# Reshaping a minibinder against a halobacterial output domain

An exposed β-strand edge beside a partly hydrophobic helical surface poses two chemical problems at once. The strand offers backbone hydrogen bonds that demand precise geometry, while the adjoining surface mixes nonpolar side chains with polar and charged ones. This is the site on the target, a halobacterial output domain-containing protein from Halostagnicola.

Target sequence: MVSPDDSAGSPSSHVVTVDGRQPSEAIISAIATLSGTDAASLPPLYDVIDPEALDSLYEHVRERNGGDSSAYQIVFPYEGYEVCVEFDGRIRLETS

Starting binder, 64 residues: MSRAERRRRELQLALEAARRETGIPAYVRHPRPFESDEDYEKILAVFGIRAEQVEELARRAEAQ

In silico complex, binder last:
Amino acid sequence: MVSPDDSAGSPSSHVVTVDGRQPSEAIISAIATLSGTDAASLPPLYDVIDPEALDSLYEHVRERNGGDSSAYQIVFPYEGYEVCVEFDGRIRLETS
Amino acid sequence: MSRAERRRRELQLALEAARRETGIPAYVRHPRPFESDEDYEKILAVFGIRAEQVEELARRAEAQ
Repeated sequence: MVSPDDSAGSPSSHVVTVDGRQPSEAIISAIATLSGTDAASLPPLYDVIDPEALDSLYEHVRERNGGDSSAYQIVFPYEGYEVCVEFDGRIRLETS
Repeated sequence: MSRAERRRRELQLALEAARRETGIPAYVRHPRPFESDEDYEKILAVFGIRAEQVEELARRAEAQ
């Protein structure tokens, strides 16, 4: 049950597990679900970042670290969310 | 400074400049200076920065 949030400054936050997908795919799927829209109706990620490059970076970091978290994150705005790619298998989506 | 160290500094400067110079709203949170050169090159590619742009962006960032 969702209740009105009385806490000032508590942003809405969602964590998405990439789970063997490409992170670009996970981002689009998650935002389509959260927004109640068809993924095909979303603007292309290319408007903000290069999704093939993001997927390549993700694979590179994950292989190097053996699945452990990276010390850095890639952050970008997409469709009203601040997308934070954490490279430990998670992507954080915050309402911006 | 070795050639490798100069290249890494160049990549770091280009990354710092990318947000200001290209208008792309993406950024890196919690960067570390000793990530591999391959990390920085791949991050710049995420921002749409091609290899031929790196030297010029780094030069601009250093002048500021």

All structures and changes in binding described here are computational predictions, and no measurement has confirmed them.

At the start, the binder's strand pairs with the target's through backbone hydrogen bonds, Y27 to target V75 and R29 to target Q73. The binder's second helix lies against target L57, H60 and their neighbors. Each trial makes one or more swaps in the reference, the best design so far. Swapped residues always belong to the binder.

## Trial 1: H30→M and V46→D

H30, in the binder's strand, only grazes target A71, Y72 and Q73. V46, in the second helix, nestles among target I49, A53, L54 and L57 and makes a backbone hydrogen bond with target D50.

The modelled interface deteriorates, and the starting design remains the reference. The binder shifts: D46 now hydrogen-bonds to target H60 and Y72 and forms a salt bridge with R64, while M30 stays peripheral. A carboxylate probably cannot afford to shed its water in the nonpolar pocket, though neither swap is isolated.

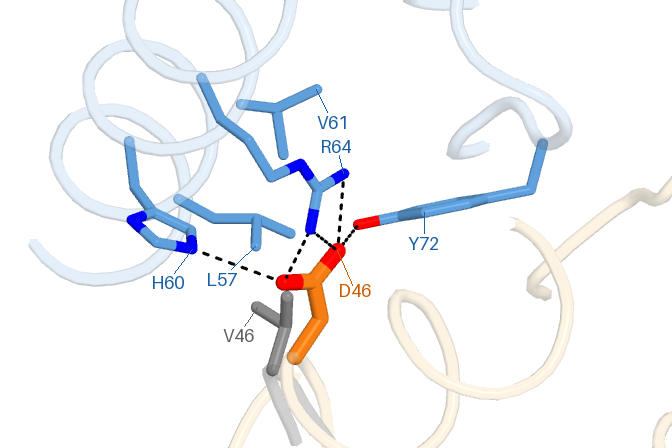
V46→D near target L57, H60, R64 and Y72, with the old binder laid onto the new pose, the old side chain gray, the new one orange and target residues blue. Dashes in these pictures mark polar contacts in a single prediction; the description keeps to bonds found in a majority of the models.

## Trial 2: R32→L and A45→K

Loop residue R32 rests on target A71, and helical A45 skims target D50 and A53.

The variant performs about the same in silico, so the reference stays. L32 keeps the A71 contact, and K45 forms no salt bridge with target D50. Both positions appear to tolerate a change of charge.

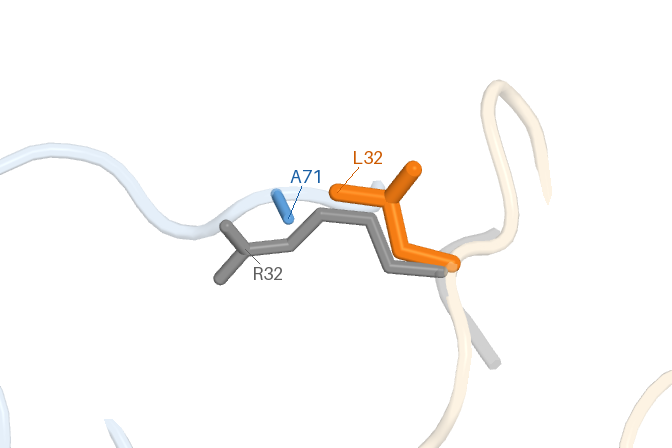
R32→L beside target A71.

## Trial 3: R29→Q and R32→V

Besides its backbone bond, R29 lies across target Q73 and V75 and forms a salt bridge with E82. R32 leans on target A71.

The modelled interface holds level, and neither swap is kept. Q29 retains the backbone bond and V75 contact without the salt bridge. V32 has no lasting contact, while binder F34 reaches target Y72. The salt bridge seems dispensable here, unless that gain offsets its loss.

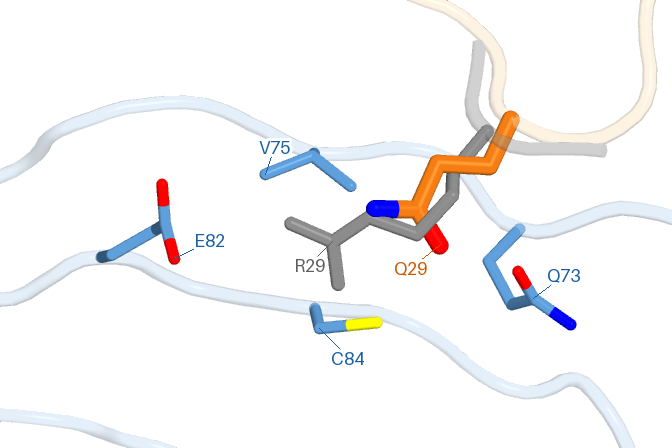
R29→Q with target Q73, V75, E82 and C84.

## Trial 4: P31→S

P31, just beyond the binder's strand, brushes target Y72.

This variant outperforms the starting design in silico and becomes the reference. S31 makes a backbone hydrogen bond with target A71, and binder F34 settles on target Y72, although R29 loses its salt bridge. Proline lacks an amide hydrogen and restricts the backbone, so replacing it plausibly lets the strand pairing extend.

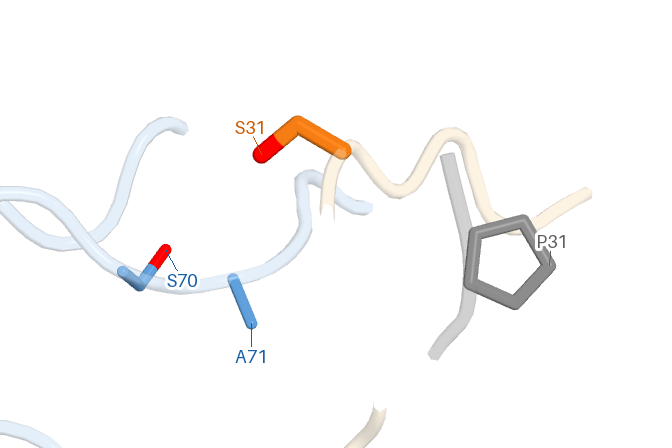
P31→S near target S70 and A71, with the old binder laid onto the new pose.

## Trial 5: P33→N and I43→K

Loop residue P33 has only glancing contact with target A71. I43, in the second helix, sits against target L57, Y72 and I74.

The modelled interface deteriorates sharply, and the pair is dropped. No reliable binding arrangement emerges, so there are no new contacts to read. Burying lysine's charge in a hydrophobic cluster is the likely problem, though losing proline could also loosen the loop.

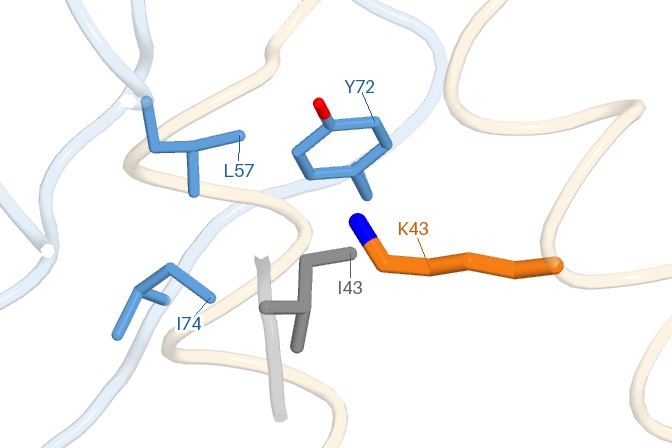
I43→K with target L57, Y72 and I74, the variant laid onto the earlier design's pose.

## Trial 6: V54→A

V54, in the binder's third helix, makes no sustained contact with the target.

The variant underperforms in silico and is set aside. A54 also stays clear of the target, and binder R32 gains a backbone bond with target A71. These contacts do not explain the decline.

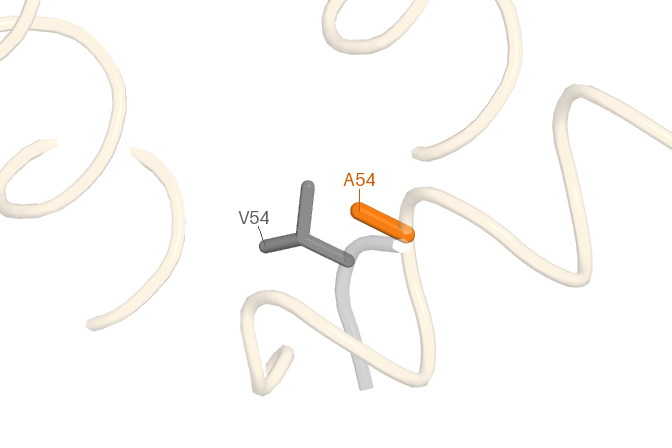
V54→A, with no target residue close enough to be drawn.

## Trial 7: I24→Q and R29→K

Loop residue I24 lightly touches target V48. R29 pairs with the backbone of target Q73 and rests on V75.

The reference stands, as the modelled interface deteriorates. Q24 hydrogen-bonds to the backbone of target V48, and K29 preserves arginine's contacts. The new bond may not repay the loss of a nonpolar side chain, but lysine could share the blame.

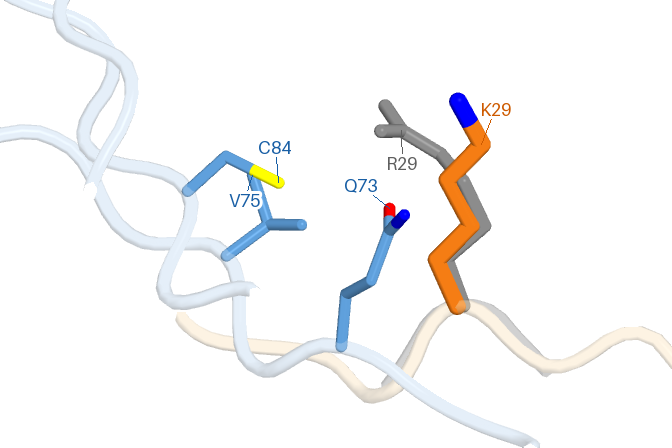
R29→K with target Q73, V75 and C84.

## Trial 8: I43→V

I43 contacts target L57, Y72 and I74, and valine is one carbon smaller.

In silico the variant underperforms, and it is not kept. V43 holds target L57 and Y72 but no longer reaches I74. The looser fit probably outweighs gains elsewhere, where binder I24 meets target V48 and P77 and binder S31 adds a hydrogen bond to the backbone of target A71.

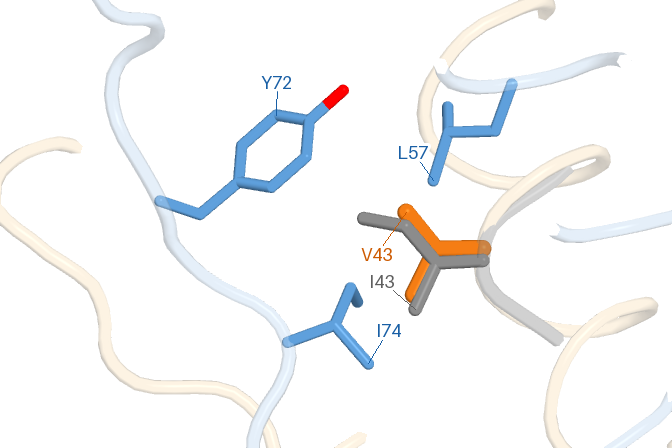
I43→V with target L57, Y72 and I74.

## Trial 9: S31→F and E38→V

S31 supplies a backbone bond to target A71, and helical E38 lies against target H60.

The modelled interface deteriorates, leaving the reference unchanged. F31 rests on target Y72 without that bond, binder H30 loses its Y72 contact, and V38 still meets target H60. The bulky ring may pull the loop out of pairing geometry, although an effect of V38 cannot be excluded.

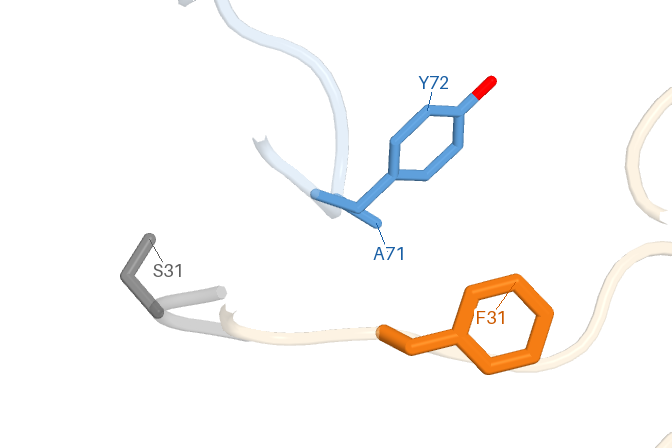
S31→F near target A71 and Y72, with the old binder laid onto the new pose.

## Trial 10: P25→L

P25, in the loop before the binder's strand, sits against target P77.

Leucine underperforms proline in silico and is discarded. L25 merely skims target V48, V75, F76 and P77, and a new salt bridge between binder R32 and target D68 does not compensate. Proline's rigid ring probably both fits P77 and steadies the approach to the strand.

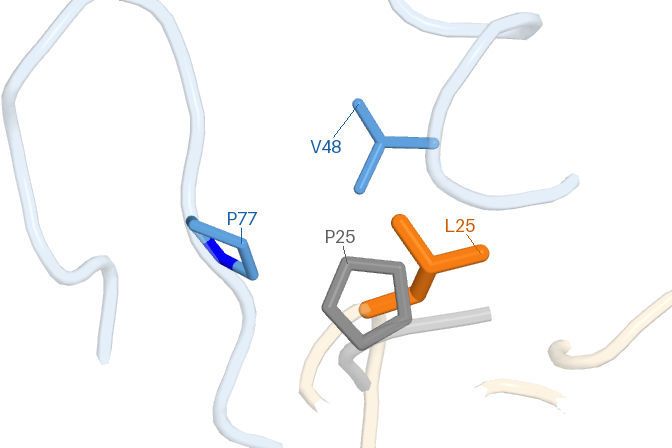
P25→L with target V48 and P77.

## Trial 11: Y27→L, R32→Y and I43→Q

Y27 pairs with and rests on target V75. R32 contacts target A71 and hydrogen-bonds to the backbone of S69, while I43 occupies the target's L57, Y72 and I74 cluster.

The variant underperforms by a wide margin in silico, and the reference stays. The prediction finds no dependable placement for the binder. As in trial 5, a polar side chain at position 43 is the natural suspect, but both results involve other swaps.

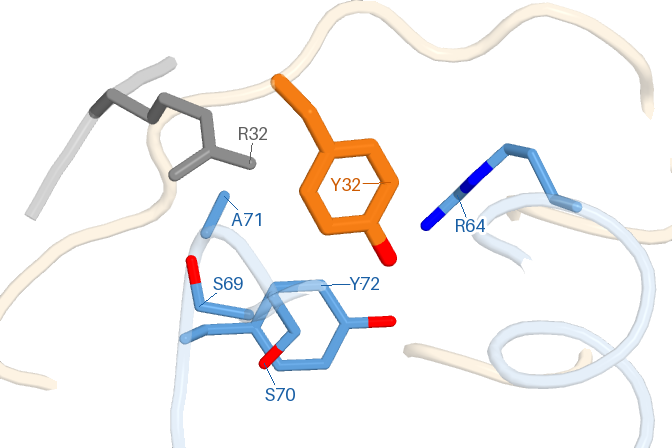
R32→Y near target R64, S69, S70, A71 and Y72, with the variant laid onto the earlier design's pose.

## Trial 12: V46→F

V46 sits in the pocket formed by target I49, A53, L54 and L57, with a backbone bond to D50.

The modelled interface deteriorates, so valine stays. F46 keeps the nonpolar contacts and reaches target I74, but the D50 bond disappears. Binder D39 also loses target Y72, and binder A26 loses target F76. The ring seems too large, perhaps wedging the helix out of position.

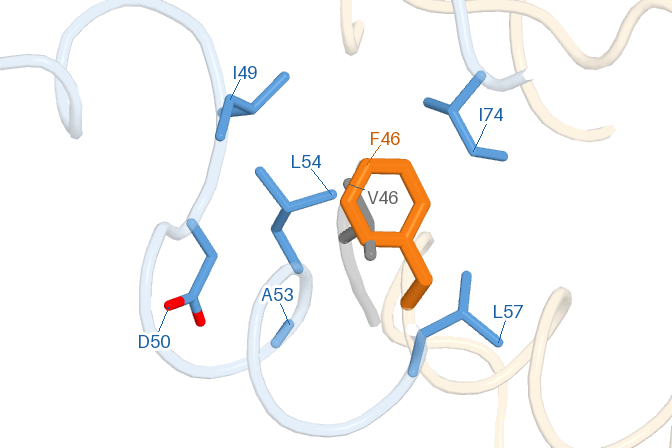
V46→F among target I49, D50, A53, L54, L57 and I74.

## Trial 13: A26→V, H30→M and I43→V

A26 rests on target F76, H30 on target Y72, and I43 on target L57, Y72 and I74.

The modelled interface improves, and all three swaps enter the reference. V26 and M30 touch the target only lightly, and V43 again falls short of I74. Binder I24 gains target P77, R29 recovers its salt bridge with target E82, and S31 adds a hydrogen bond to the backbone of target A71. Meanwhile, binder Y27 and V28 lose side-chain contacts.

Since I43→V alone underperformed, the benefit presumably depends on one or both companions, perhaps through a subtle reseating of the strand.

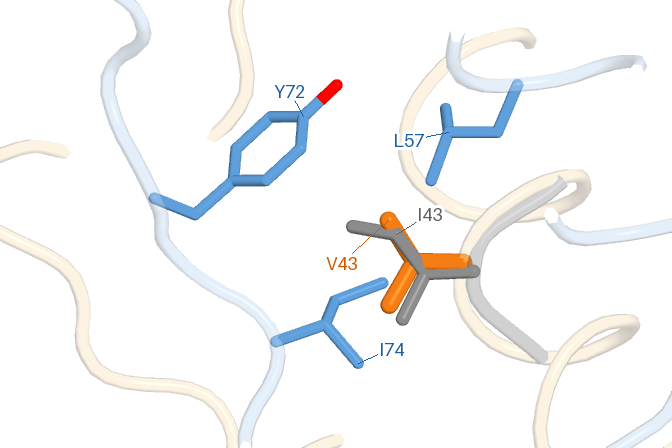
I43→V beside target L57, Y72 and I74.

## Trial 14: Y27→W and A45→G

Y27 makes its backbone bond with target V75, while A45 sits at the fringe of target D50 and A53.

The pair underperforms in silico and is not carried forward. W27 and G45 reproduce the old contacts, so the interface offers no explanation. Glycine's flexibility may destabilize the second helix, but tryptophan's effect is unresolved.

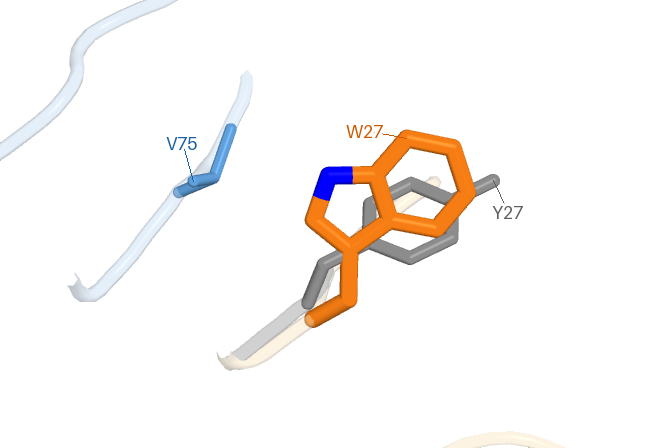
Y27→W beside target V75.

## Trial 15: L11→A

L11 belongs to the binder's first helix and has no persistent target contact.

The modelled interface deteriorates severely, and leucine is retained. A11 does not engage the target either. The binder's strand gains contacts with target I74, V75 and F76, while binder V46 loses I74. These shifts hardly account for so large a drop, which suggests that leucine supports the binder's own fold.

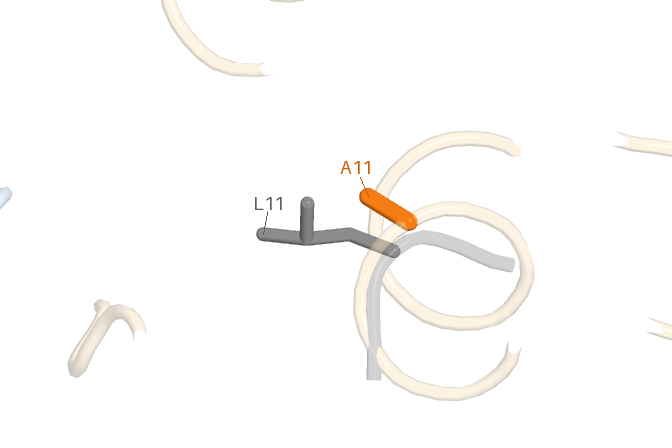
L11→A, with no target residue near enough to be drawn.

## Trial 16: I24→E, R29→Y and K42→R

I24 contacts target P77. R29 pairs with target Q73, rests on V75 and forms a salt bridge with E82. Helical K42 hydrogen-bonds to target S56 and lies along L57 and H60.

In silico this combination underperforms heavily, so the reference holds. E24 hardly meets P77, Y29 loses the salt bridge, and binder V43 loses target Y72, while R42 keeps lysine's contacts. Losing the salt bridge was tolerated earlier, which casts suspicion on a charge at position 24, though tyrosine or arginine may contribute.

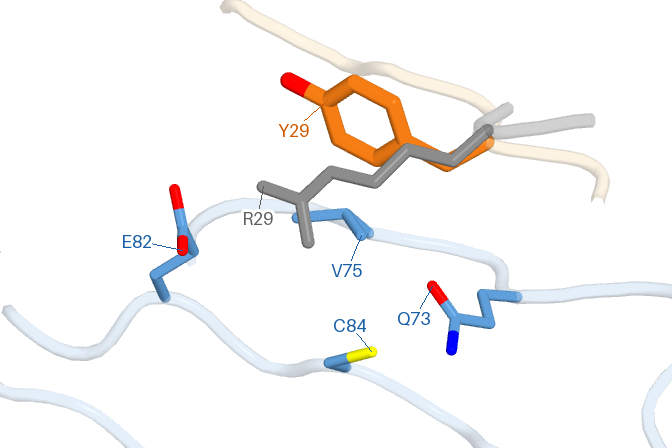
R29→Y with target Q73, V75, E82 and C84.

## Trial 17: E35→P and V54→A

E35, in the loop before the second helix, forms a salt bridge with target R64. V54 lies away from the interface.

The variant outperforms the reference in silico and replaces it. P35 rests against target R64 and A71, A54 stays out of contact, and binder S31 gives up its extra hydrogen bond. Proline may stiffen the loop while trading an exposed ion pair for close packing. It is the likelier contributor, since V54→A alone underperformed, but that was on an earlier reference.

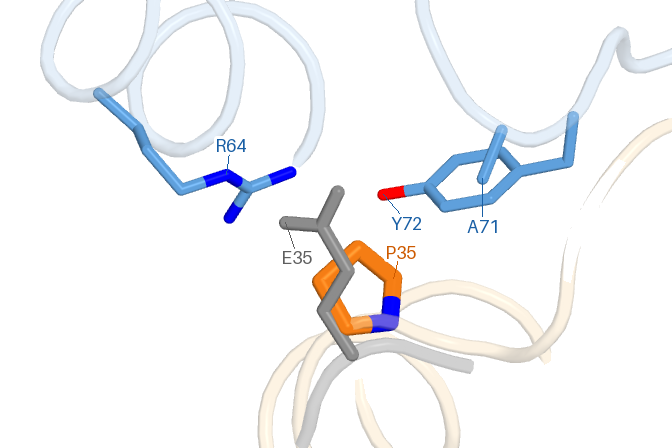
E35→P with target R64, A71 and Y72.

## Trial 18: I24→L and V26→G

I24 now lies against target V48 and P77, and V26 grazes target V75 and F76.

The modelled interface deteriorates steeply, and both swaps are rejected. L24 loses steady contact, G26 remains marginal, and binder R29 loses its salt bridge, although Y27 regains side-chain contact with target V75. Removing two β-branched residues may loosen the entry to the strand, but their effects cannot be separated.

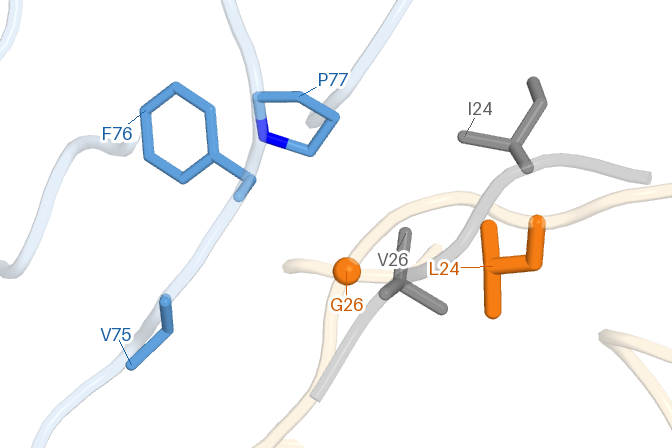
I24→L and V26→G near target V75, F76 and P77, with the old binder laid onto the new pose.

## The final design

The best design comes from trial 17 and carries A26→V, H30→M, P31→S, E35→P, I43→V and V54→A. It far outperforms the starting design in silico, and its interface is predicted with confidence.

Final sequence: MSRAERRRRELQLALEAARRETGIPVYVRMSRPFPSDEDYEKVLAVFGIRAEQAEELARRAEAQ

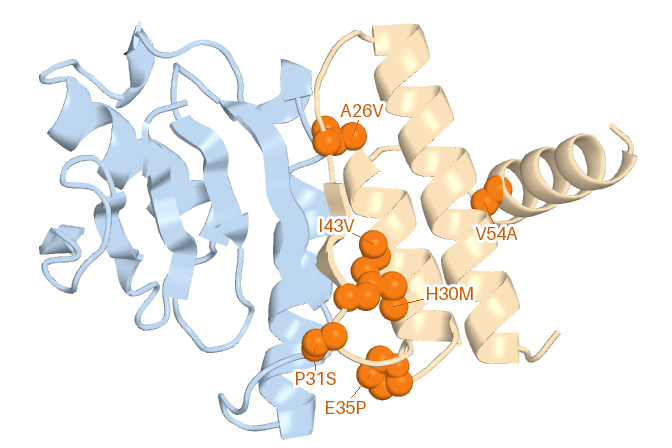
The final complex, with the target pale blue, the binder pale orange and side chains that differ from the start as orange spheres.

## What this target wants from a binder

The predictions favor extended backbone pairing, from binder positions 27, 29, 31 and 32 to target V75, Q73 and A71. At position 31, serine does better than proline. Isoleucine at 24 and proline at 25 cover target V48 and P77 at one end, while F34 and P35 cover target Y72, A71 and R64 at the other.

On the second helix, the predictions favor compact hydrophobic residues: valine at 46, and isoleucine or valine at 43 depending on the accompanying swaps. Binder F47 adds contact with target I49 and I74. At the polar rim, binder D39 engages target H60, Y72 and R64, and binder K42 bonds to target S56, though neither was tested alone.

The predictions argue against polar or charged side chains at 24, 43 and 46 and glycine at 26 or 45, all on evidence from combined swaps. Single swaps disfavor phenylalanine at 46, leucine at 25 and alanine at 11, even though position 11 has no steady contact with the target.